# Interface substitutions in an antibody Fv against a Fis-like protein

The starting design is an antibody Fv that sits across a mostly helical surface of its target, a putative Fis-like DNA-binding protein from bacteria.

Target: MTREGPLAACVKTALERYFRQLDGEKATDLYDMVLAQIEKPLLEMVMSHVQSNQCKAAEILGINRNTLRKKLRAHGLSNDKPRKRPRRRK

Starting design: VH: EVQLVQSGAEVKKPGSSVKVSCKASGGSFTLAVISWVRQAPGQGLEWMGVIIVIWGYTNYAQKFQGRVTITADESTSTAYMELSSLRSEDTAVYYCARMLGPSFWSALAYWGQGTLVTVSS VL: NFMLTQPHSVSESPGKTVTISCTRSSGSITDSYVQWYQQRPGSAPTTVIYENNKLFSGVPDRFSGSIDSSSNSASLTISGLKTEDEADYYCQSNDYEFYTTVFGGGTKLTVL

Predicted structure:
Amino acid sequence: MTREGPLAACVKTALERYFRQLDGEKATDLYDMVLAQIEKPLLEMVMSHVQSNQCKAAEILGINRNTLRKKLRAHGLSNDKPRKRPRRRK
Amino acid sequence: EVQLVQSGAEVKKPGSSVKVSCKASGGSFTLAVISWVRQAPGQGLEWMGVIIVIWGYTNYAQKFQGRVTITADESTSTAYMELSSLRSEDTAVYYCARMLGPSFWSALAYWGQGTLVTVSS
Amino acid sequence: NFMLTQPHSVSESPGKTVTISCTRSSGSITDSYVQWYQQRPGSAPTTVIYENNKLFSGVPDRFSGSIDSSSNSASLTISGLKTEDEADYYCQSNDYEFYTTVFGGGTKLTVL
């Protein structure tokens, strides 16, 4: 039996439950689904650690600031205000 | 056959919250991926957010961040959407929709009947 | 984030063919699947086309979907128009970069 840390074990446990439940259904988009699930808490914890300092967070994560800003917005963790939208939807 | 039945219409005051339920039958609820979509009178469809039931993962449209909470109760096969700090522009029909298969990013294949929420000043 | 742009309205006579366009503002239309929904007045939306060109269960084969990468757009085509096809039609695609679902603005189809 391979010895594994708690992070790897959590991923395996989530996927074991997922595959057990499929029961003949076709799994799709699993790579991106798993990444989204993991990426959100990673960003939450790093942003908390640096008290929302995006420059420090980008440095810790090893990604550029534009990439970090996009990821934060994708997970609802951005403080940026949305741009003004057109008033009509059609 | 998958079916989604939503709670009844509600009238709310500005500043209050509403919680709409969506009871699923047919298929595995544990594998459900459920989106919430609203439609203001005379307007188009607006995606609010999604829940992957088995993992409890949620993601919300930026417009609703901080005001919307989507949850699921596997024991009752029911998803919920709660919208807080209501304003008149939140008056809309709110739909739940189950995605096709267990995919996060698939089609919204099965739709509830809609729940009218009226926010009157 | 990208937007999906549809014409506000289209109209056509019974028996004819209509095409409703759906243009993606940034990135490629081929980056993700396009779905089409029909909404009759007073009703919830129903799925017509999924995964660009697949008919949802129970949908007549006079409905079809297509992708044109050169114009960065998707199209819903309805041939042999019937009065029952009068509805609002929405295109939709998923944004894998921002983990969101994007709807087009909707197109009102009138059958005269």

All structures are computed models, and the binding outcomes are predicted from them rather than measured. Numbering runs sequentially along each chain, without an antibody scheme.

In VH, CDR-H1 meets target Gln21 and Leu22, CDR-H2 spans the helices bearing target Tyr18 and Met33, and CDR-H3 reaches target Tyr18 and Asp29. In VL, CDR-L3 lies against target Ala36, Glu39 and the stretch from Lys70 to His75. This design is the current lead at the outset.

## 1. VL Tyr99Phe

VL Tyr99 in CDR-L3 rests on target Ala36, Ala74 and His75 and hydrogen-bonds to Glu39. With phenylalanine, predicted binding is weaker. The variant cannot be placed reliably, but since only the hydroxyl is removed, its bond to Glu39 probably matters.

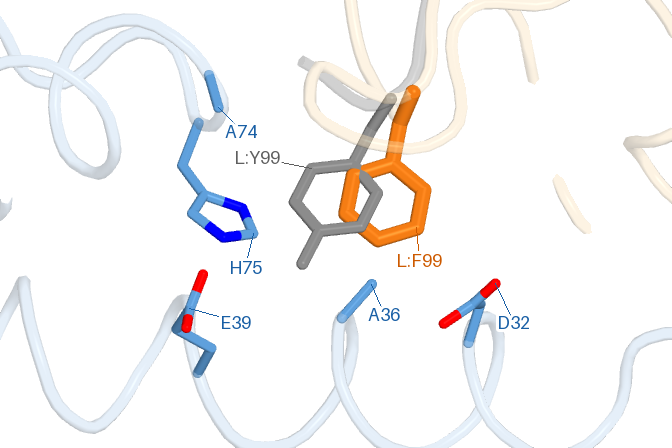
VL Tyr99Phe near target Ala36, Glu39 and His75, with the old side chain gray, the new one orange and target residues blue. These views use one predicted model apiece and draw its polar contacts as dashes; only those that persist from model to model count as bonds in the text.

## 2. VH Phe104Lys

Lysine replaces VH Phe104, a CDR-H3 residue that only grazes target Met33. The variant is predicted to bind far worse and has no dependable model. So light a contact does not explain the loss, though the ring may support the loop's shape.

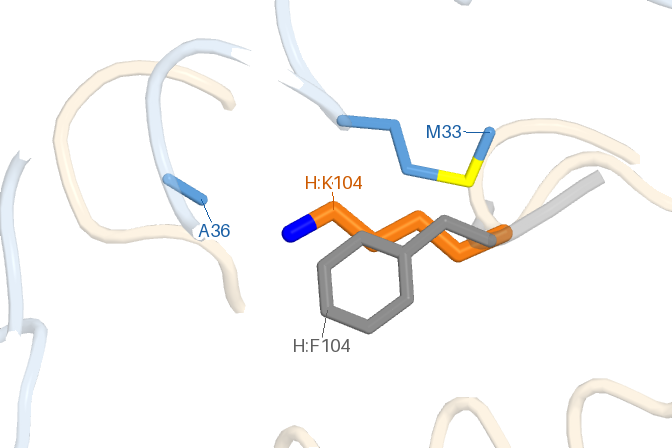
VH Phe104Lys beside target Met33 and Ala36.

## 3. VL Phe98Leu

VL Phe98 in CDR-L3 lies against target Arg73 and Ala74. Leucine leaves predicted binding about the same and is not carried forward. It touches only Ala74, suggesting that the Arg73 contact adds little.

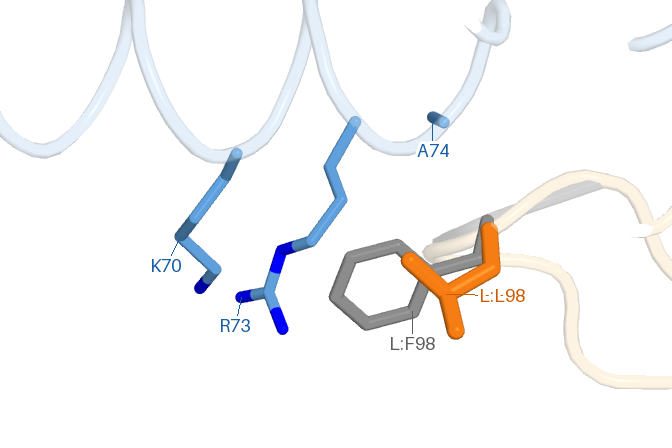
VL Phe98Leu with target Lys70, Arg73 and Ala74.

## 4. VH Leu31Tyr and VH Ile52Tyr

Tyrosines replace VH Leu31 in CDR-H1, which touches target Gln21 and Leu22, and VH Ile52 in CDR-H2, which touches target Met33. Predicted binding is much weaker, with no clear placement. Either ring could crowd the interface, but their effects cannot be separated.

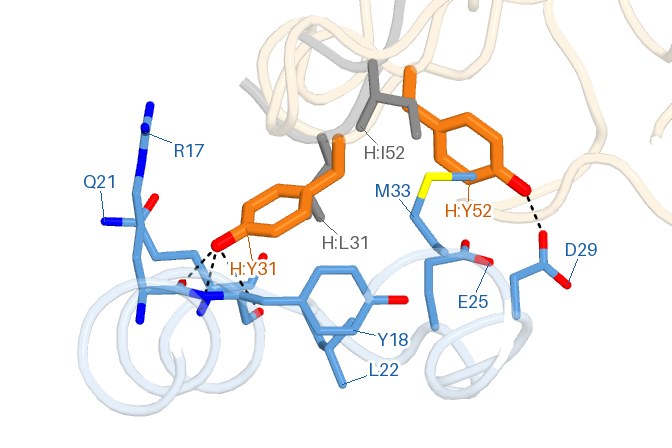
VH Leu31Tyr and VH Ile52Tyr near target Tyr18, Gln21, Leu22 and Met33.

## 5. VH Trp55Leu and VL Tyr99Thr

VH Trp55 in CDR-H2 nestles among target Ala14, Leu15, Tyr18, Met33, Val34 and Gln37, hydrogen-bonding to the Ala14 backbone, while VL Tyr99 bonds to target Glu39. With leucine and threonine in their places, the variant is expected to be a far weaker binder. Its contacts are uncertain, and losing either aromatic side chain could be responsible.

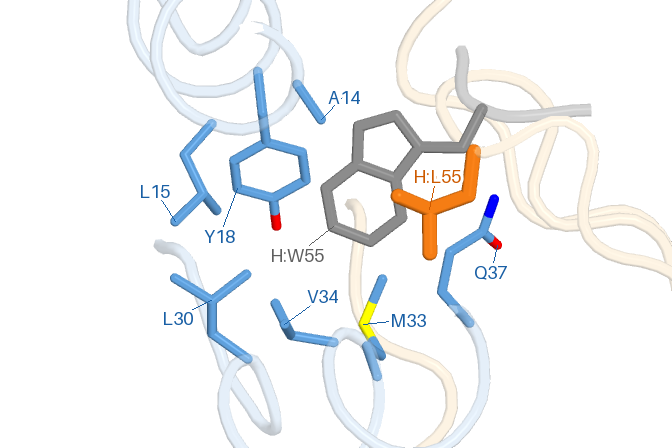
VH Trp55Leu, laid onto the earlier design's pose, among target Ala14, Tyr18 and Met33.

## 6. VH Asn59Pro and VH Phe104Asn

VH Asn59 in CDR-H2, which hydrogen-bonds to the target Ala74 backbone, becomes proline, and VH Phe104, at the edge of target Met33, becomes asparagine. The pair is predicted to bind much worse. No reliable complex emerges; backbone strain from proline, loss of the ring, or both may contribute.

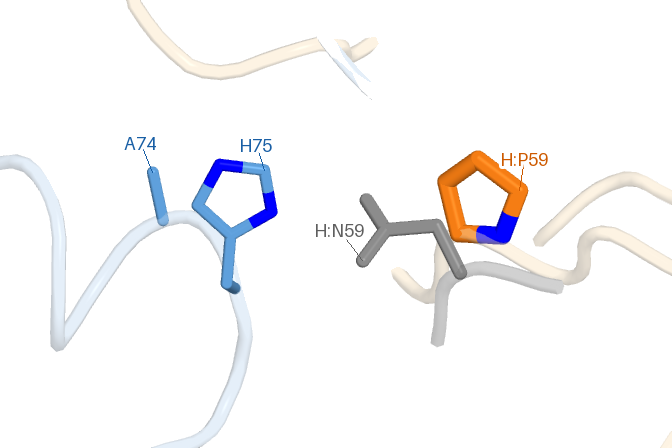
VH Asn59Pro beside target Ala74 and His75.

## 7. VH Leu31Ile

VH Leu31, against target Gln21 and Leu22, changes to its isomer isoleucine. Predicted binding is stronger, and this variant becomes the current lead. Ile31 keeps those contacts and adds target Tyr18, while VH Arg98 gains a salt bridge to target Glu25. Branching nearer the backbone seems to fit this patch more closely.

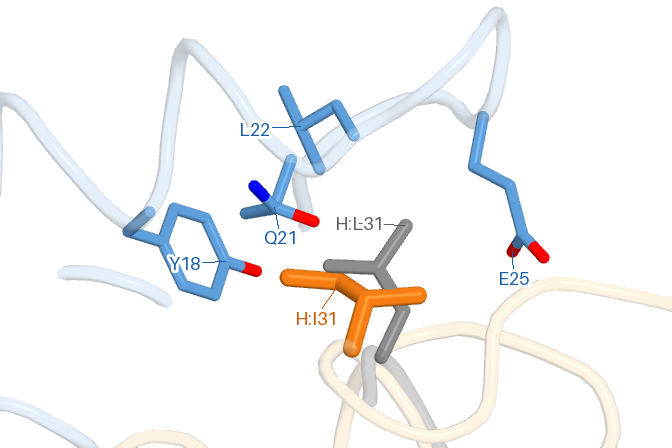
VH Leu31Ile with target Tyr18, Gln21, Leu22 and Glu25.

## 8. VH Trp55Tyr

Tyrosine replaces VH Trp55 in the largely hydrophobic pocket around target Leu15, Tyr18 and Val34. The variant is predicted to bind far worse than the current lead. Its position is unresolved, but tyrosine probably cannot match both the indole's shape and its bond to the target Ala14 backbone.

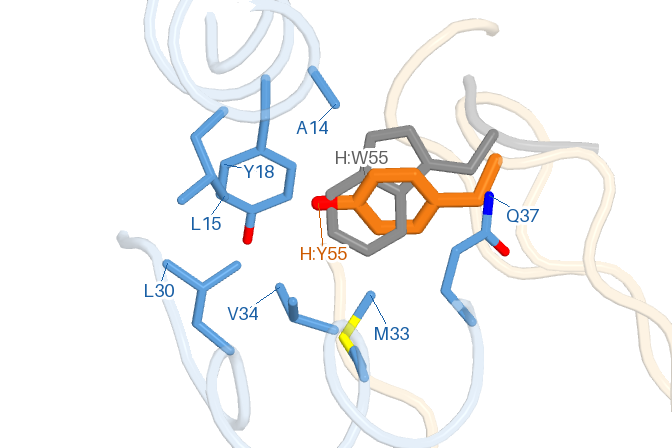
VH Trp55Tyr among target Ala14, Leu15, Tyr18 and Val34.

## 9. VL Asp31Phe

VL Asp31 in CDR-L1 has no consistent contact with the target. With phenylalanine, predicted binding is essentially unchanged, and the current lead stays. The ring also finds no lasting partner, which likely explains why such different chemistry is tolerated.

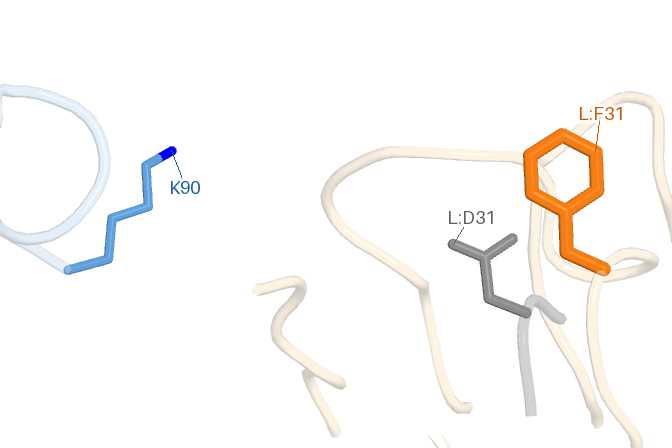
VL Asp31Phe shown with target Lys90.

## 10. VH Trp55Asn and VH Trp105Val

Asparagine replaces the pocket-filling VH Trp55, and valine replaces VH Trp105 of CDR-H3, which covers target Asp29, Asp32 and Met33. This variant is expected to be a much weaker binder and cannot be modelled with confidence. Both substitutions remove broad packing surfaces, so neither alone can be blamed.

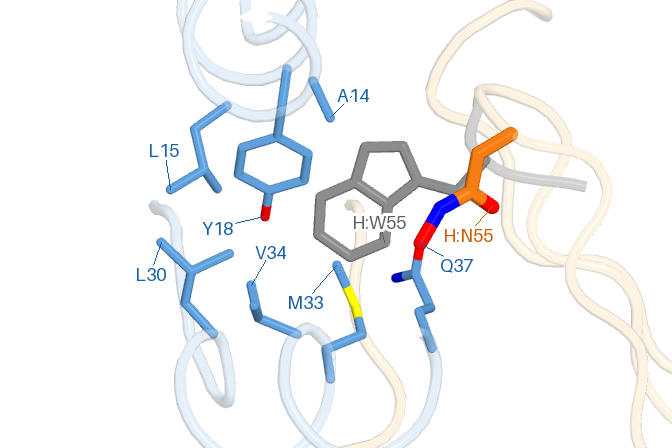
VH Trp55Asn among target Ala14, Tyr18, Met33 and Val34.

## 11. VH Thr30Ala

VH Thr30 in CDR-H1 leans on target Gln21. The alanine variant is predicted to bind about equally well and is not retained. Alanine still reaches Gln21, so the threonine hydroxyl appears dispensable.

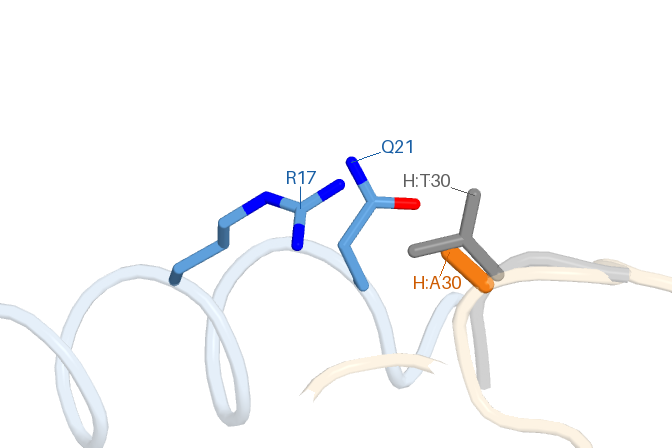
VH Thr30Ala near target Arg17 and Gln21.

## 12. VH Ile54Pro

VH Ile54 in CDR-H2 contacts target Arg17, Tyr18 and Gln21, and its backbone hydrogen-bonds to Arg17. With proline, the design is predicted to bind worse. The backbone bond survives, but proline packs only against Tyr18. VH Thr30 also loses target Gln21, and VH Trp55 loses its bond to target Ala14. New contacts from VH Ile31 to target Glu25 and VH Tyr57 to target His75 apparently do not compensate.

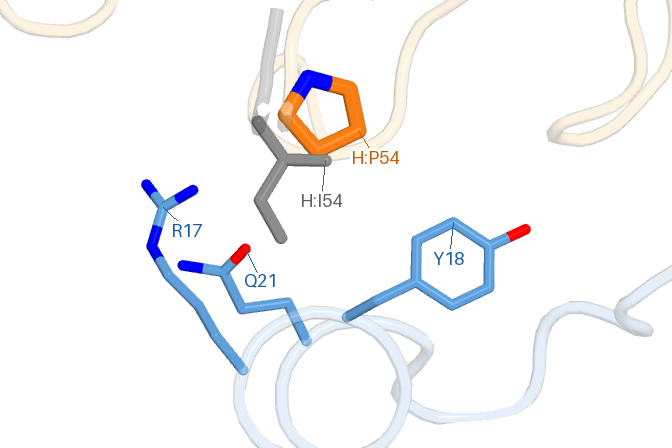
VH Ile54Pro with target Arg17, Tyr18 and Gln21.

## 13. VH Trp105Tyr

VH Trp105, lying over target Asp29, Asp32 and Met33, becomes tyrosine. The variant is predicted to bind better and takes over as the current lead. Tyr105 packs against both aspartates and hydrogen-bonds to Asp32. A ring bearing a hydroxyl seems to suit this acidic patch, despite loss of the Met33 contact and of the bond from VH Asn59 to target Ala74.

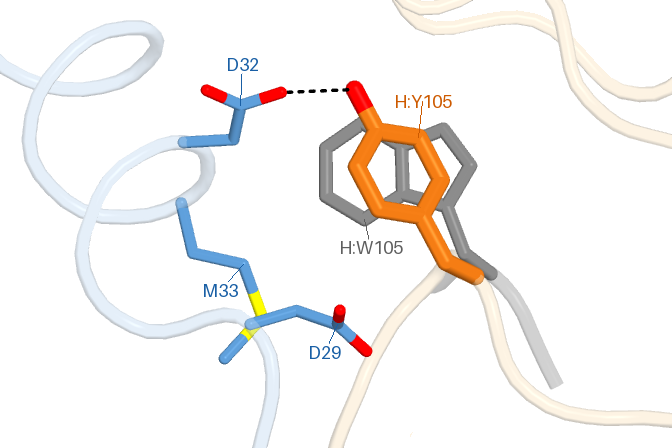
VH Trp105Tyr beside target Asp29, Asp32 and Met33.

## 14. VH Ser28Asn and VL Tyr96Arg

VH Ser28 in CDR-H1 just brushes target Gln21, and VL Tyr96 in CDR-L3 scarcely reaches target Asp32. With asparagine and arginine, predicted binding is far stronger, and both enter the current lead. Asn28 hydrogen-bonds to the backbone and side chain of Gln21, while Arg96 forms a salt bridge with Asp32. VH Phe104 gains packing against target Asp32, as does VL Tyr99 against target Glu39. Turning marginal contacts into specific polar ones probably helps, although each substitution's share is unknown.

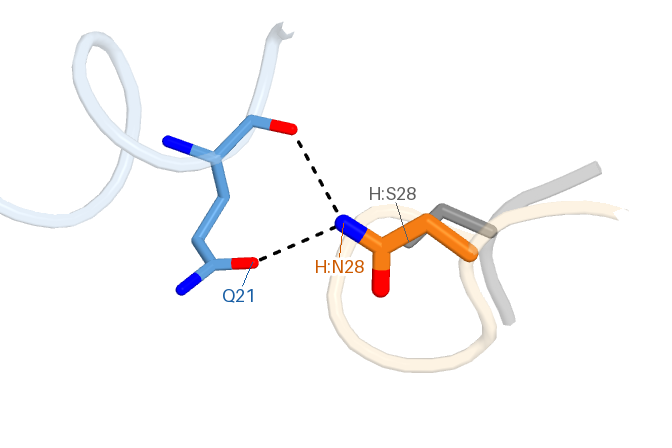
VH Ser28Asn next to target Gln21.

## 15. VH Tyr105Gln

Glutamine replaces VH Tyr105, which rests on target Asp29 and Asp32 and bonds to the latter. Predicted binding is much weaker. Gln105 touches only Asp29. VH Ser103 loses packing against target Asp29 and Met33, and VL Tyr99 against target Asp32, though VL Phe98 gains target Lys70. Polarity alone seems insufficient, and the ring may also brace its neighbours.

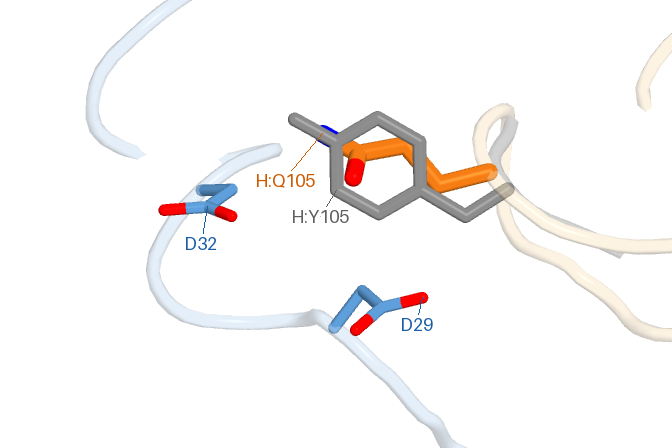
VH Tyr105Gln with target Asp29 and Asp32.

## 16. VH Trp55Ile

VH Trp55, bonded to target Ala14 and surrounded by Leu15, Tyr18, Met33 and Val34, becomes isoleucine. The variant is expected to be a far weaker binder. Ile55 touches only target Met33 and Gln37, bonding to the latter through its backbone. VL Arg96 gains a salt bridge to target Asp29, but CDR-H3 loses contacts, including the bond from VH Pro102 to target Tyr18. Isoleucine is probably too small to fill the pocket.

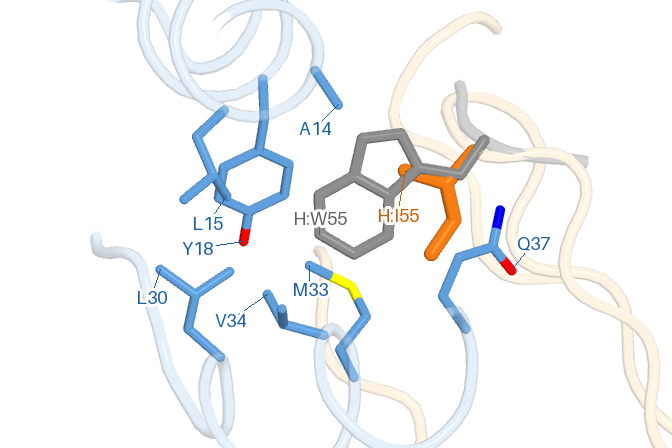
VH Trp55Ile among target Ala14, Tyr18, Met33 and Gln37.

## What the predictions favor

The best design overall is variant 14, which carries VH Ser28Asn, Leu31Ile and Trp105Tyr together with VL Tyr96Arg. It is predicted to bind far better than the starting design, with a confidently modelled interface.

Final design: VH: EVQLVQSGAEVKKPGSSVKVSCKASGGNFTIAVISWVRQAPGQGLEWMGVIIVIWGYTNYAQKFQGRVTITADESTSTAYMELSSLRSEDTAVYYCARMLGPSFYSALAYWGQGTLVTVSS VL: NFMLTQPHSVSESPGKTVTISCTRSSGSITDSYVQWYQQRPGSAPTTVIYENNKLFSGVPDRFSGSIDSSSNSASLTISGLKTEDEADYYCQSNDREFYTTVFGGGTKLTVL

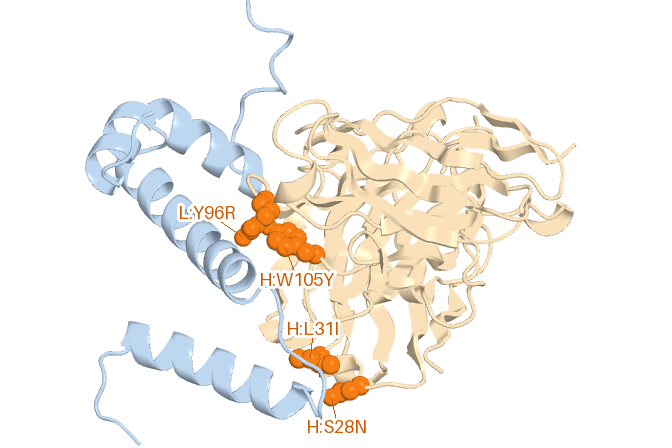
The final complex, with the target pale blue, the binder pale orange and side chains that differ from the start as orange spheres.

The predictions favor a hydrophobic anchor, with tryptophan at VH 55 filling the pocket between target helices and bonding to the Ala14 backbone. Nearby, isoleucines at VH 31 and 54 suit the surface around target Tyr18 and Gln21, and phenylalanine is preferred to lysine at VH 104.

Around this core, they favor well-placed polar groups: tyrosine at VH 105 for target Asp32, tyrosine at VL 99 for target Glu39 and, tested only together, asparagine at VH 28 for target Gln21 and arginine at VL 96 for target Asp32. VH 30, VL 31 and VL 98 tolerate the substitutions tried.

The predictions argue against shrinking VH Trp55, placing proline at VH 54, dropping the VL Tyr99 hydroxyl, removing the rings at VH 104 or 105, and putting bulky tyrosines at VH 31 and 52 together.